User: What is the target, and where does the nanobody sit on it?

Target sequence: MRAPFAPPNDARANLRSLQDMDFLKTRKYEEQQWRATRKGGHLLIVEFEKAFIKRLKEEGIPAFCHAMVRTKEDQRAAFKGGFSNFDGSQPFVHEHCAIDVIHSIYGWNMSRSQWLIFGHLGKEVAKMREIDIVWGGDWRSKRWPEGDPAHWELANWRERALEVLR

Starting nanobody: QVQLVESGGGLVQPGGSLRLSCAASGRGSGFNFFSALAWFRQAPGQGLEAVATIRVSDGATYYADSVKGRFTISRDNSKNTLYLQMNSLRAEDTAVYYCAAKSGLFGPFEYWGQGTLVTVSS

Here is the predicted structure of the unmutated complex.
């Protein structure tokens, strides 16, 4: 039996702002759960995605995986294009071992404090399921000082992506 | 699917102003459901140039050096519309301007409009 997420008092308003129990009952929410194509994704990122979405739902937060596996043409182009575009190169293997998770209503349009709730809950899920995950919201650079907070990826995705593509 | 349509192009004198608009339509087309939005342009005989980018999550913007201080990218969430305000226009700004969107921050822009022509000429 899992205790509810109980953030500090100053974070409770951010948690409440993400909650929408009525939206969780809608056909729109159910349709969003099929937005991303999961066929071809690494089994660990698919497992993480399902557990993370369930965990957010348990907290009353409607969310969904917006992207996981690219189209066949995008996969082929990205694979031929080389490495991750963290340094400006094409991130083709990223899509087999990575997801974007966004809010069902706000999409990407959330405050940093709201994104930190996603970050906390996703890291909790990864720890409980013993999945080595990297959250893009922890990244800092001059170009991306706030990181990529929708993004989650397997810690060793280059090797694991080859496991999927072979 | 998502479709992007630009409008607001036309003929304008040097020093003048134009505002371009980009509307999205189709399933999953709300701009808050993309990680970043951008304007690109292509002048005759030239390659494609990124003009301005806005990140949805925090509103961070990027501008090409050639347009800094003259162009402003913005969006209106209530109208699901992306804008490019172009001031102090110059002949070298003559180009077809494209609206673009991407779902992942570290990846190519995946969705493109058909473009709108801006001609800056006296």
């Amino acid at each position: 039996m899992r205790a509810p997420f109980a953030p500090p008092n100053d974070a409770r308003a951010n948690l409440r702002s993400l909650q929408d129990m009525d939206f969780l009952k809608t056909r729109k929410y159910e349709e969003q759960q099929w937005r991303a194509t999961r066929k071809g994704g690494h089994l660990l990122i698919v497992e993480f995605e399902k557990a993370f979405i369930k965990r957010l739902k348990e907290e009353g937060i409607p969310a969904f995986c917006h992207a996981m596996v690219r189209t066949k043409e995008d996969q082929r182009a990205a694979f031929k294009g080389g490495f991750s575009n963290f340094d400006g190169s094409q991130p083709f293997v990223h899509e087999h071992c990575a997801i974007d998770v966004i809010h069902s209503i706000y999409g990407w349009n959330m405050s940093r404090s709201q994104w930190l709730i996603f970050g906390h809950l996703g890291k909790e899920v990864a720890k409980m399921r013993e999945i080595d995950i990297v959250w893009g919201g922890d990244w800092r650079s001059k170009r991306w000082p706030e990181g990529d907070p929708a993004h989650w990826e397997l810690a060793n995705w280059r090797e694991r992506a080859l496991e999927v593509l072979r | 699917q998502v479709q992007l349509v630009e409008s607001g192009g036309g003929l304008v004198q040097p020093g003048g102003s134009l505002r371009l608009s980009c509307a999205a339509s189709g399933r999953g087309s709300g701009f808050n459901f993309f990680s970043a939005l951008a304007w690109f342009r292509q002048a005759p005989g030239q390659g494609l140039e990124a003009v301005a980018t806005i990140r949805v999550s925090d509103g961070a913007t990027y501008y090409a050096d050639s347009v800094k201080g003259r162009f402003t990218i913005s969006r209106d969430n209530s109208k699901n519309t992306l804008y490019l305000q172009m001031n102090s226009l110059r002949a070298e700004d003559t180009a077809v301007y494209y609206c673009a969107a991407k779902s992942g921050l570290f990846g190519p822009f995946e969705y493109w409009g058909q473009g709108t022509l801006v001609t800056v000429s006296s």

Reply: The target is a peptidase M15C domain-containing protein from an unclassified member of the Microviridae. The site is mostly loops, including target residues 104 to 111 and 146 to 149, and is rich in aromatic side chains. Numbering is sequential along each chain, with no antibody scheme. All structures and outcomes here are computed, not measured.

User: Does binding get worse or better with two binder swaps, serine 35 to isoleucine and aspartate 58 to lysine?

Reply: Binder Ser35, in CDR1, rests against target Trp108, and Asp58, in CDR2, grazes target Glu146. Predicted binding is worse, so the starting design stays. The mutant has no reliable pose to explain why, though isoleucine may crowd the tryptophan.

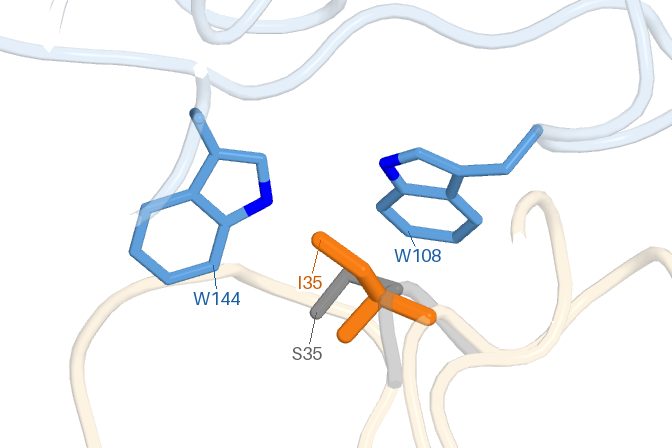
Serine 35 (gray) to isoleucine (orange), with target Trp108 and Trp144 in blue. Only one of the repeated predictions is pictured each time, with dashes for its possible hydrogen bonds; the text goes by what most predictions agree on, which may be fewer bonds.

User: Is phenylalanine 34 to valine, with leucine 105 to aspartate, a downgrade?

Reply: Phe34 in CDR1 brushes target Trp108, while Leu105 in CDR3 lies against target Asp148. Yes, a predicted downgrade, with no convincing placement. Repulsion between the two aspartates is one possible cause.

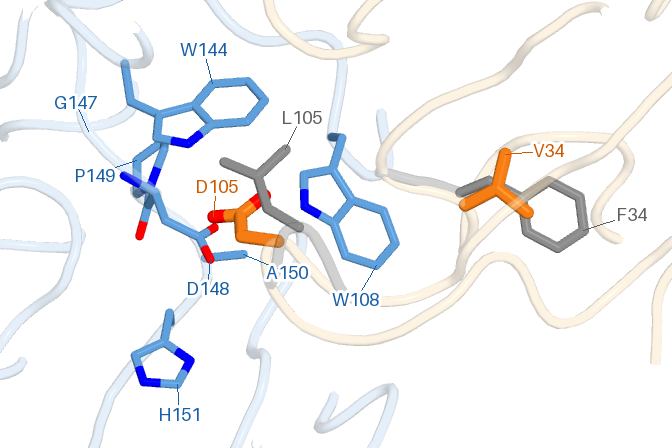
Leucine 105 to aspartate and phenylalanine 34 to valine, overlaid on the earlier pose with target Trp108 and Asp148.

User: Could valine 56 to threonine and aspartate 58 to tyrosine give a tighter hold?

Reply: Val56 in CDR2 meets target Trp108 and Asn109, and Asp58 just reaches target Glu146. Yes, a far tighter hold is predicted, making this the best design so far. Thr56 keeps valine's partners, while Tyr58 spreads across target Arg112, Trp115, Glu146 and Pro149. Binder Ser57 gains hydrogen bonds to target Trp115 and the Trp108 backbone, and binder Asn32 trades its bonds to the target's Ile105 and Tyr106 backbone for one to Asn109. Replacing an acid near a glutamate with a broad ring plausibly helps, though neither swap is tested alone. Both carry forward.

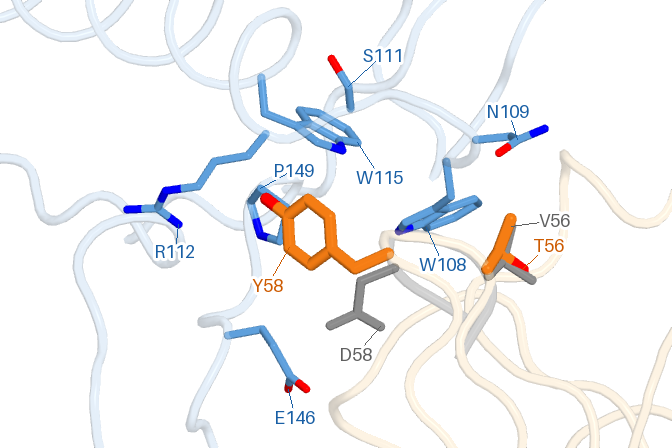
Aspartate 58 to tyrosine and valine 56 to threonine, with target Trp108, Arg112, Trp115 and Glu146.

User: Characterise the outcome of phenylalanine 33 to aspartate with serine 103 to leucine.

Reply: Phe33 in CDR1 nestles among target Phe64, Ile102, Ser104, Ile105 and Gly107. Ser103 in CDR3 skims target Arg35, His66 and Trp108. Predicted binding is severely impaired, and the pose is uncertain. A charge probably suits Phe33's largely nonpolar pocket poorly, though leucine may also interfere.

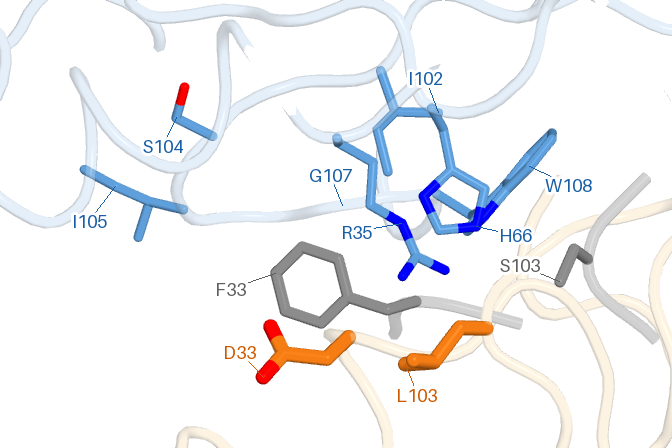
Phenylalanine 33 to aspartate and serine 103 to leucine, with target His66, Ile102 and Ile105.

User: Is binding better or worse with serine 35 to tyrosine and phenylalanine 109 to methionine?

Reply: Ser35 leans on target Trp108, and Phe109 in CDR3 hardly reaches target Phe83. Much worse, the prediction says. Tyr35 still meets the tryptophan, and binder Met109 and Phe40 both settle against target Phe83, so the contacts do not explain the drop.

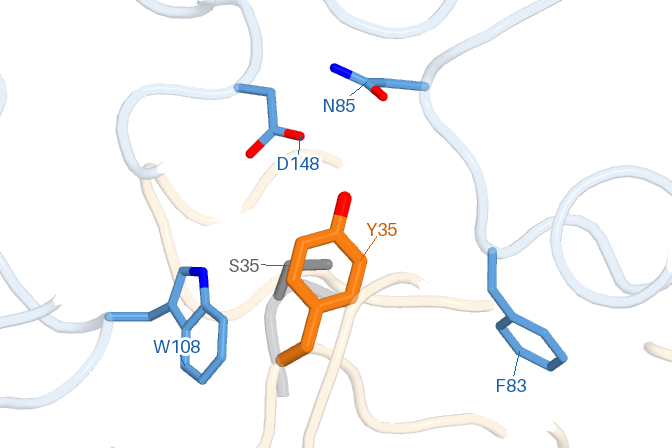
Serine 35 to tyrosine, with target Phe83, Asn85 and Trp108.

User: Should glycine 104 to alanine plus proline 108 to alanine count as a downgrade?

Reply: Both CDR3 residues graze target Arg70, and Gly104 also brushes target Asp100 and Trp108. No, it is predicted to be a lateral move, and neither swap is kept. Ala104 just reaches target Asp100 and Ala108 has no consistent partner, so little seems to be lost or gained.

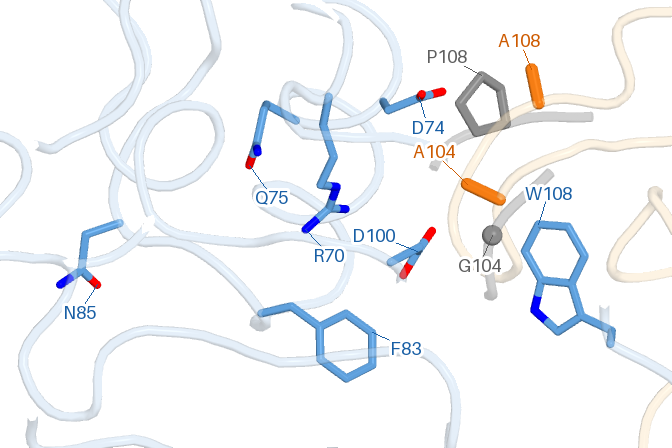
Proline 108 to alanine and glycine 104 to alanine, with target Arg70 and Asp100.

User: Could asparagine 32 to histidine and proline 108 to threonine tighten the hold?

Reply: Asn32 in CDR1 lies against target Tyr106 and Asn109, hydrogen-bonds to the latter, and pairs backbones with target Trp108. Pro108 skims target Arg70. No, the modelled hold is far looser. His32 keeps the backbone pairing and bonds to the target's Ile105 backbone, but loses Asn109. Thr108 bonds to target Arg70 and meets Ala78, Phe83 and Ser84. The pose shifts, taking binder Phe33 off target Ile105 and moving binder Leu105 from target Trp144 and Asp148 to Asp100. Those losses may outweigh the gains.

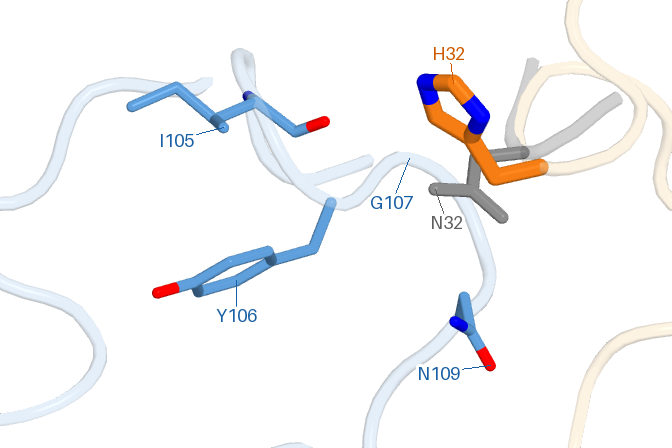
Asparagine 32 to histidine, with target Ile105, Tyr106 and Asn109.

User: What is the outcome of phenylalanine 34 to aspartate with glutamate 110 to arginine?

Reply: Phe34 lightly touches target Trp108, and Glu110 in CDR3 has no regular partner. Computed binding is greatly impaired, with no dependable pose. Such sparse contacts explain little, but a charge at position 34 might disturb the fold of CDR1.

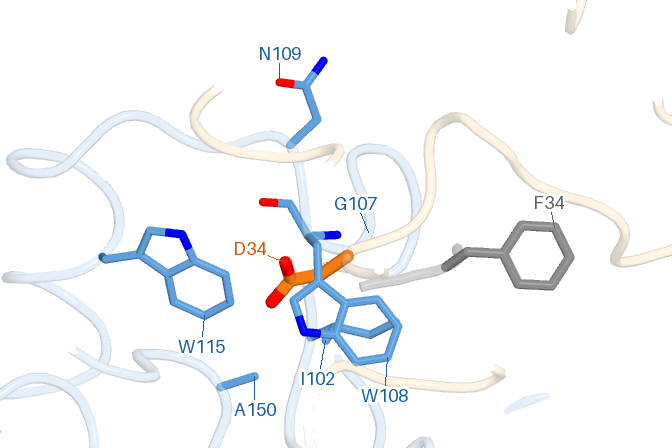
Phenylalanine 34 to aspartate, overlaid on the earlier pose with target Trp108 and Asn109.

User: Does binding improve or worsen with serine 35 to tyrosine and threonine 56 to histidine?

Reply: Both residues sit against target Trp108, and Thr56 also meets target Asn109. Binding is expected to worsen sharply, and the mutant cannot be placed with confidence. Two larger rings may overcrowd the space around the tryptophan.

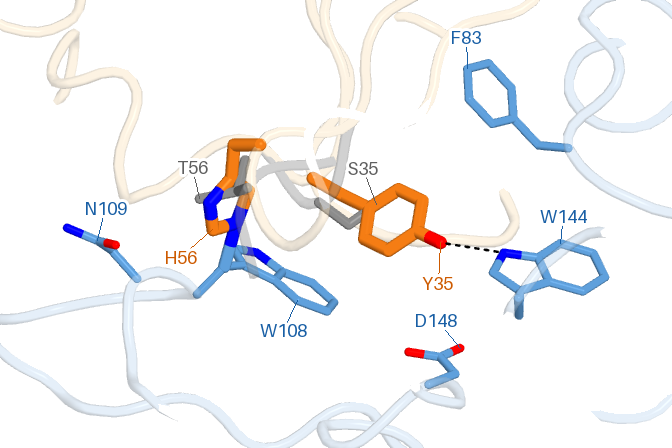
Serine 35 to tyrosine and threonine 56 to histidine, with target Trp108 and Asn109.

User: Is arginine 55 to lysine with phenylalanine 106 to glycine a step down from the best design so far?

Reply: Arg55 in CDR2 forms a salt bridge with target Glu146 and bonds to the Gly147 backbone. Phe106 in CDR3 sits among target His94, Trp139, Trp144 and His151. No, the predicted move is sideways, and it is not adopted. Lys55 preserves the salt bridge, Gly106 only grazes target Asp148, and binder Phe40 picks up target Phe83. The ring at 106 apparently matters less than its surroundings suggest.

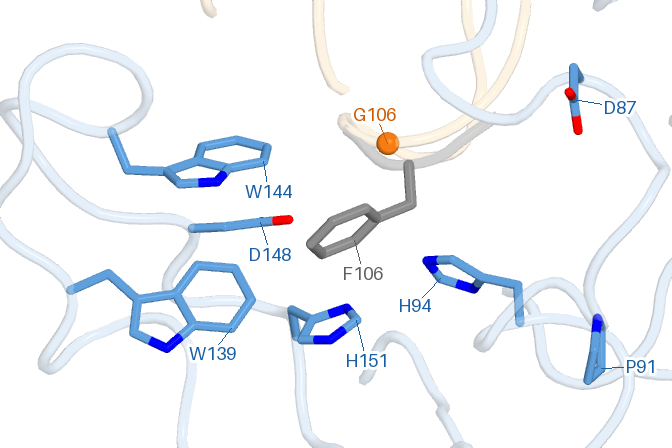
Phenylalanine 106 to glycine, with target His94, Trp139, Trp144 and His151.

User: Might phenylalanine 33 to proline and phenylalanine 109 to leucine strengthen the grip?

Reply: Phe33 fills the pocket by target Phe64 and Ile102, while Phe109 brushes target Phe83. No, the predicted grip is much looser, and no clear pose emerges. Proline removes the aromatic ring and constrains the backbone, a plausible cause, although the second swap may contribute.

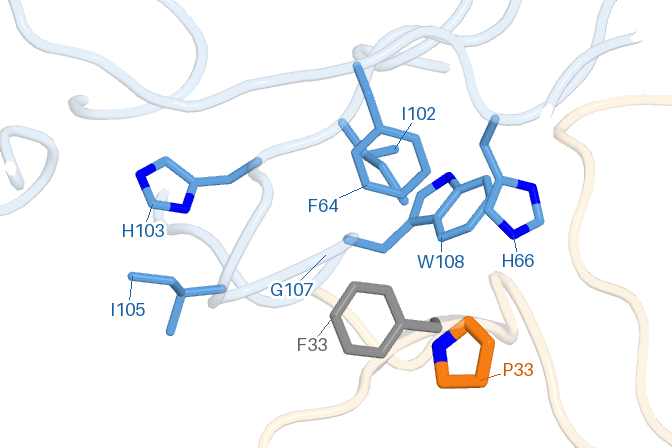
Phenylalanine 33 to proline, overlaid on the earlier pose with target Phe64, Ile102 and Ile105.

User: Describe the outcome of arginine 55 to glutamine with phenylalanine 106 to glutamine.

Reply: Arg55 engages target Glu146 and Gly147, and Phe106 occupies the target's histidine and tryptophan cluster. Predicted binding is essentially unchanged, so the best design so far stands. Gln55 has no lasting contact, while Gln106 bonds to target Asp148 and rests on His151. Either the salt bridge is dispensable or the new bond may compensate.

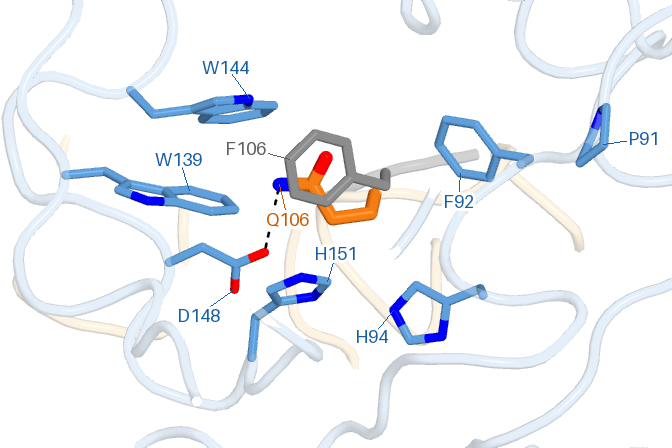
Phenylalanine 106 to glutamine, with target Trp144, Asp148 and His151.

User: Is the mutant with phenylalanine 33 to tyrosine and tyrosine 58 to threonine better or worse?

Reply: Phe33 occupies its nonpolar pocket, and Tyr58 covers target Arg112, Trp115, Glu146 and Pro149. Far worse, by prediction, with no trustworthy pose. The added hydroxyl may fit the pocket badly, threonine may be too short to cover the patch, or both.

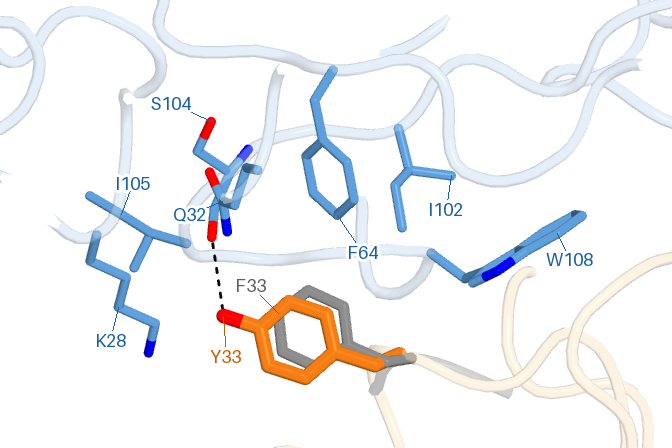
Phenylalanine 33 to tyrosine, with target Phe64, Ile102 and Ser104.

User: Would glycine 28 to aspartate with glycine 107 to phenylalanine be a downgrade?

Reply: Gly28 in CDR1 has no stable contact, and Gly107 in CDR3 skims target Arg70 and Phe86. No, a predicted upgrade, and both swaps join the best design so far. Phe107 settles against target Ala67 and Arg70, while Asp28 remains unengaged. The pose shifts: binder Tyr62 gains target Phe86, and binder Asn32 loses its packing with target Tyr106 and its bond to Asn109. The ring probably fills unused space, though its effect is not isolated.

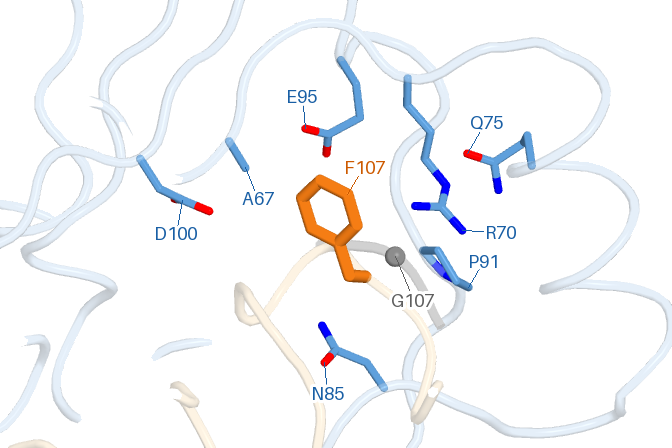
Glycine 107 to phenylalanine, with target Ala67 and Arg70.

User: Could phenylalanine 33 to valine and tyrosine 58 to tryptophan give a tighter hold?

Reply: Phe33 retains its pocket, and Tyr58's patch now includes target Ser111. No, a looser hold is expected. Trp58 covers the same patch and adds a hydrogen bond to target Glu146, but Val33 only brushes target His66 and Trp108. Among other changes, binder Thr53 and Tyr62 leave target Phe86. The vacated pocket seems the likelier cost.

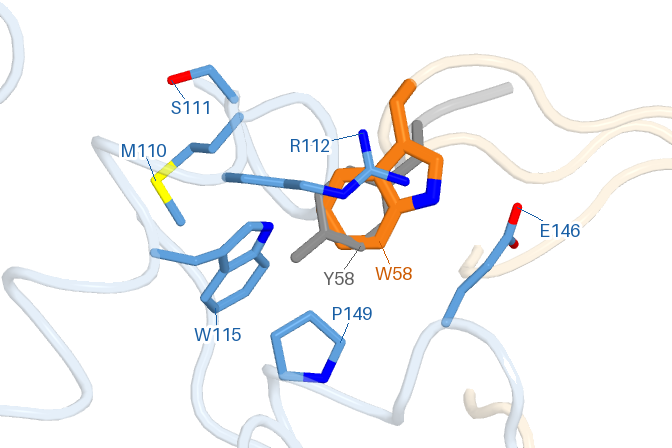
Tyrosine 58 to tryptophan, with target Arg112, Trp115 and Glu146.

User: Characterise phenylalanine 34 to valine with phenylalanine 106 to isoleucine.

Reply: Phe34 grazes target Trp108, and Phe106 meets target His94, Trp139, Trp144 and His151. Modelled binding is about the same, and the swaps are left behind. Val34 keeps the light touch, Ile106 retains target Trp144 and His151, and binder Asn32 recovers the contacts lost in the shift. Both positions appear to tolerate smaller nonpolar side chains.

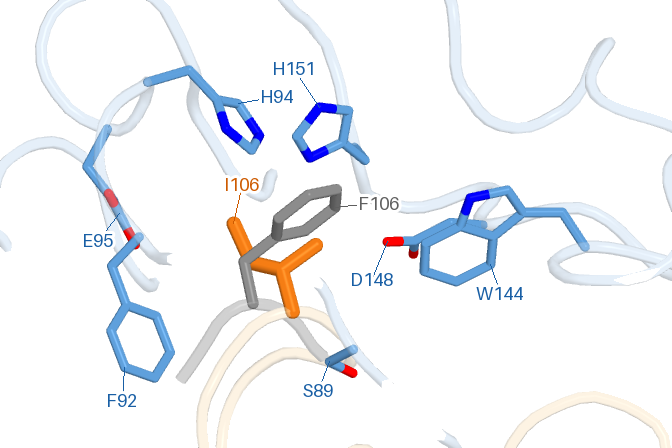
Phenylalanine 106 to isoleucine, with target His94, Trp144 and His151.

User: Does binding get worse or better with phenylalanine 33 to valine and tyrosine 58 to aspartate?

Reply: Phe33 sits by target Phe64 and Ile102, and Tyr58 by target Trp115 and Glu146. Predicted binding is far worse, with no settled pose. The drop is larger than when Val33 comes with Trp58, suggesting that a ring suits position 58 better than a short acid.

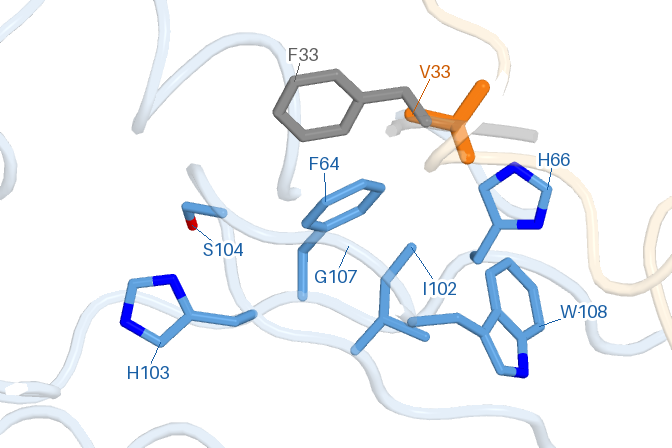
Phenylalanine 33 to valine, with target Phe64, Ile102 and Gly107.

User: Which design comes out best overall?

Reply: The one carrying valine 56 to threonine, aspartate 58 to tyrosine, glycine 28 to aspartate and glycine 107 to phenylalanine. It has a confidently modelled interface and is predicted to bind far better than the start.

Final sequence: QVQLVESGGGLVQPGGSLRLSCAASGRDSGFNFFSALAWFRQAPGQGLEAVATIRTSYGATYYADSVKGRFTISRDNSKNTLYLQMNSLRAEDTAVYYCAAKSGLFFPFEYWGQGTLVTVSS

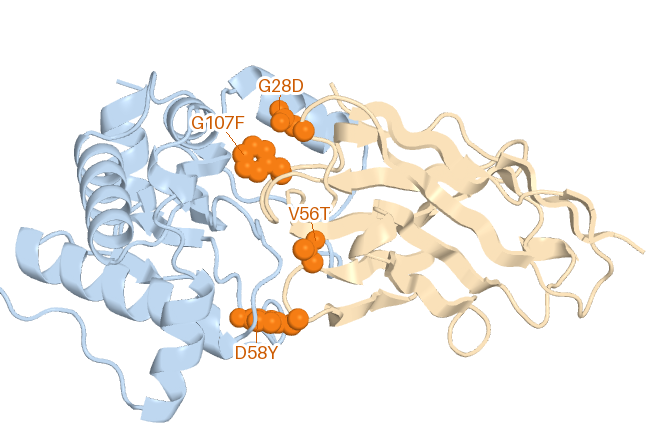
The final complex, with the target pale blue, the binder pale orange and the changed side chains as orange spheres.

User: What does this target want from a binder?

Reply: The predictions favor three aromatic anchors: phenylalanine at binder position 33, by target Phe64 and Ile102; tyrosine at 58, across target Arg112, Trp115 and Pro149; and phenylalanine at 107, against target Ala67 and Arg70. Around target Trp108, they favor the binder's compact polar Asn32, Ser35, Thr56 and Ser57. Binder positions 55 and 106 look tolerant despite their contacts.

They argue against replacing Phe33, adding bulk at 35, shortening 58, or putting aspartate at 34 or 105. Because every mutant pairs two swaps, these preferences for single positions remain inferences.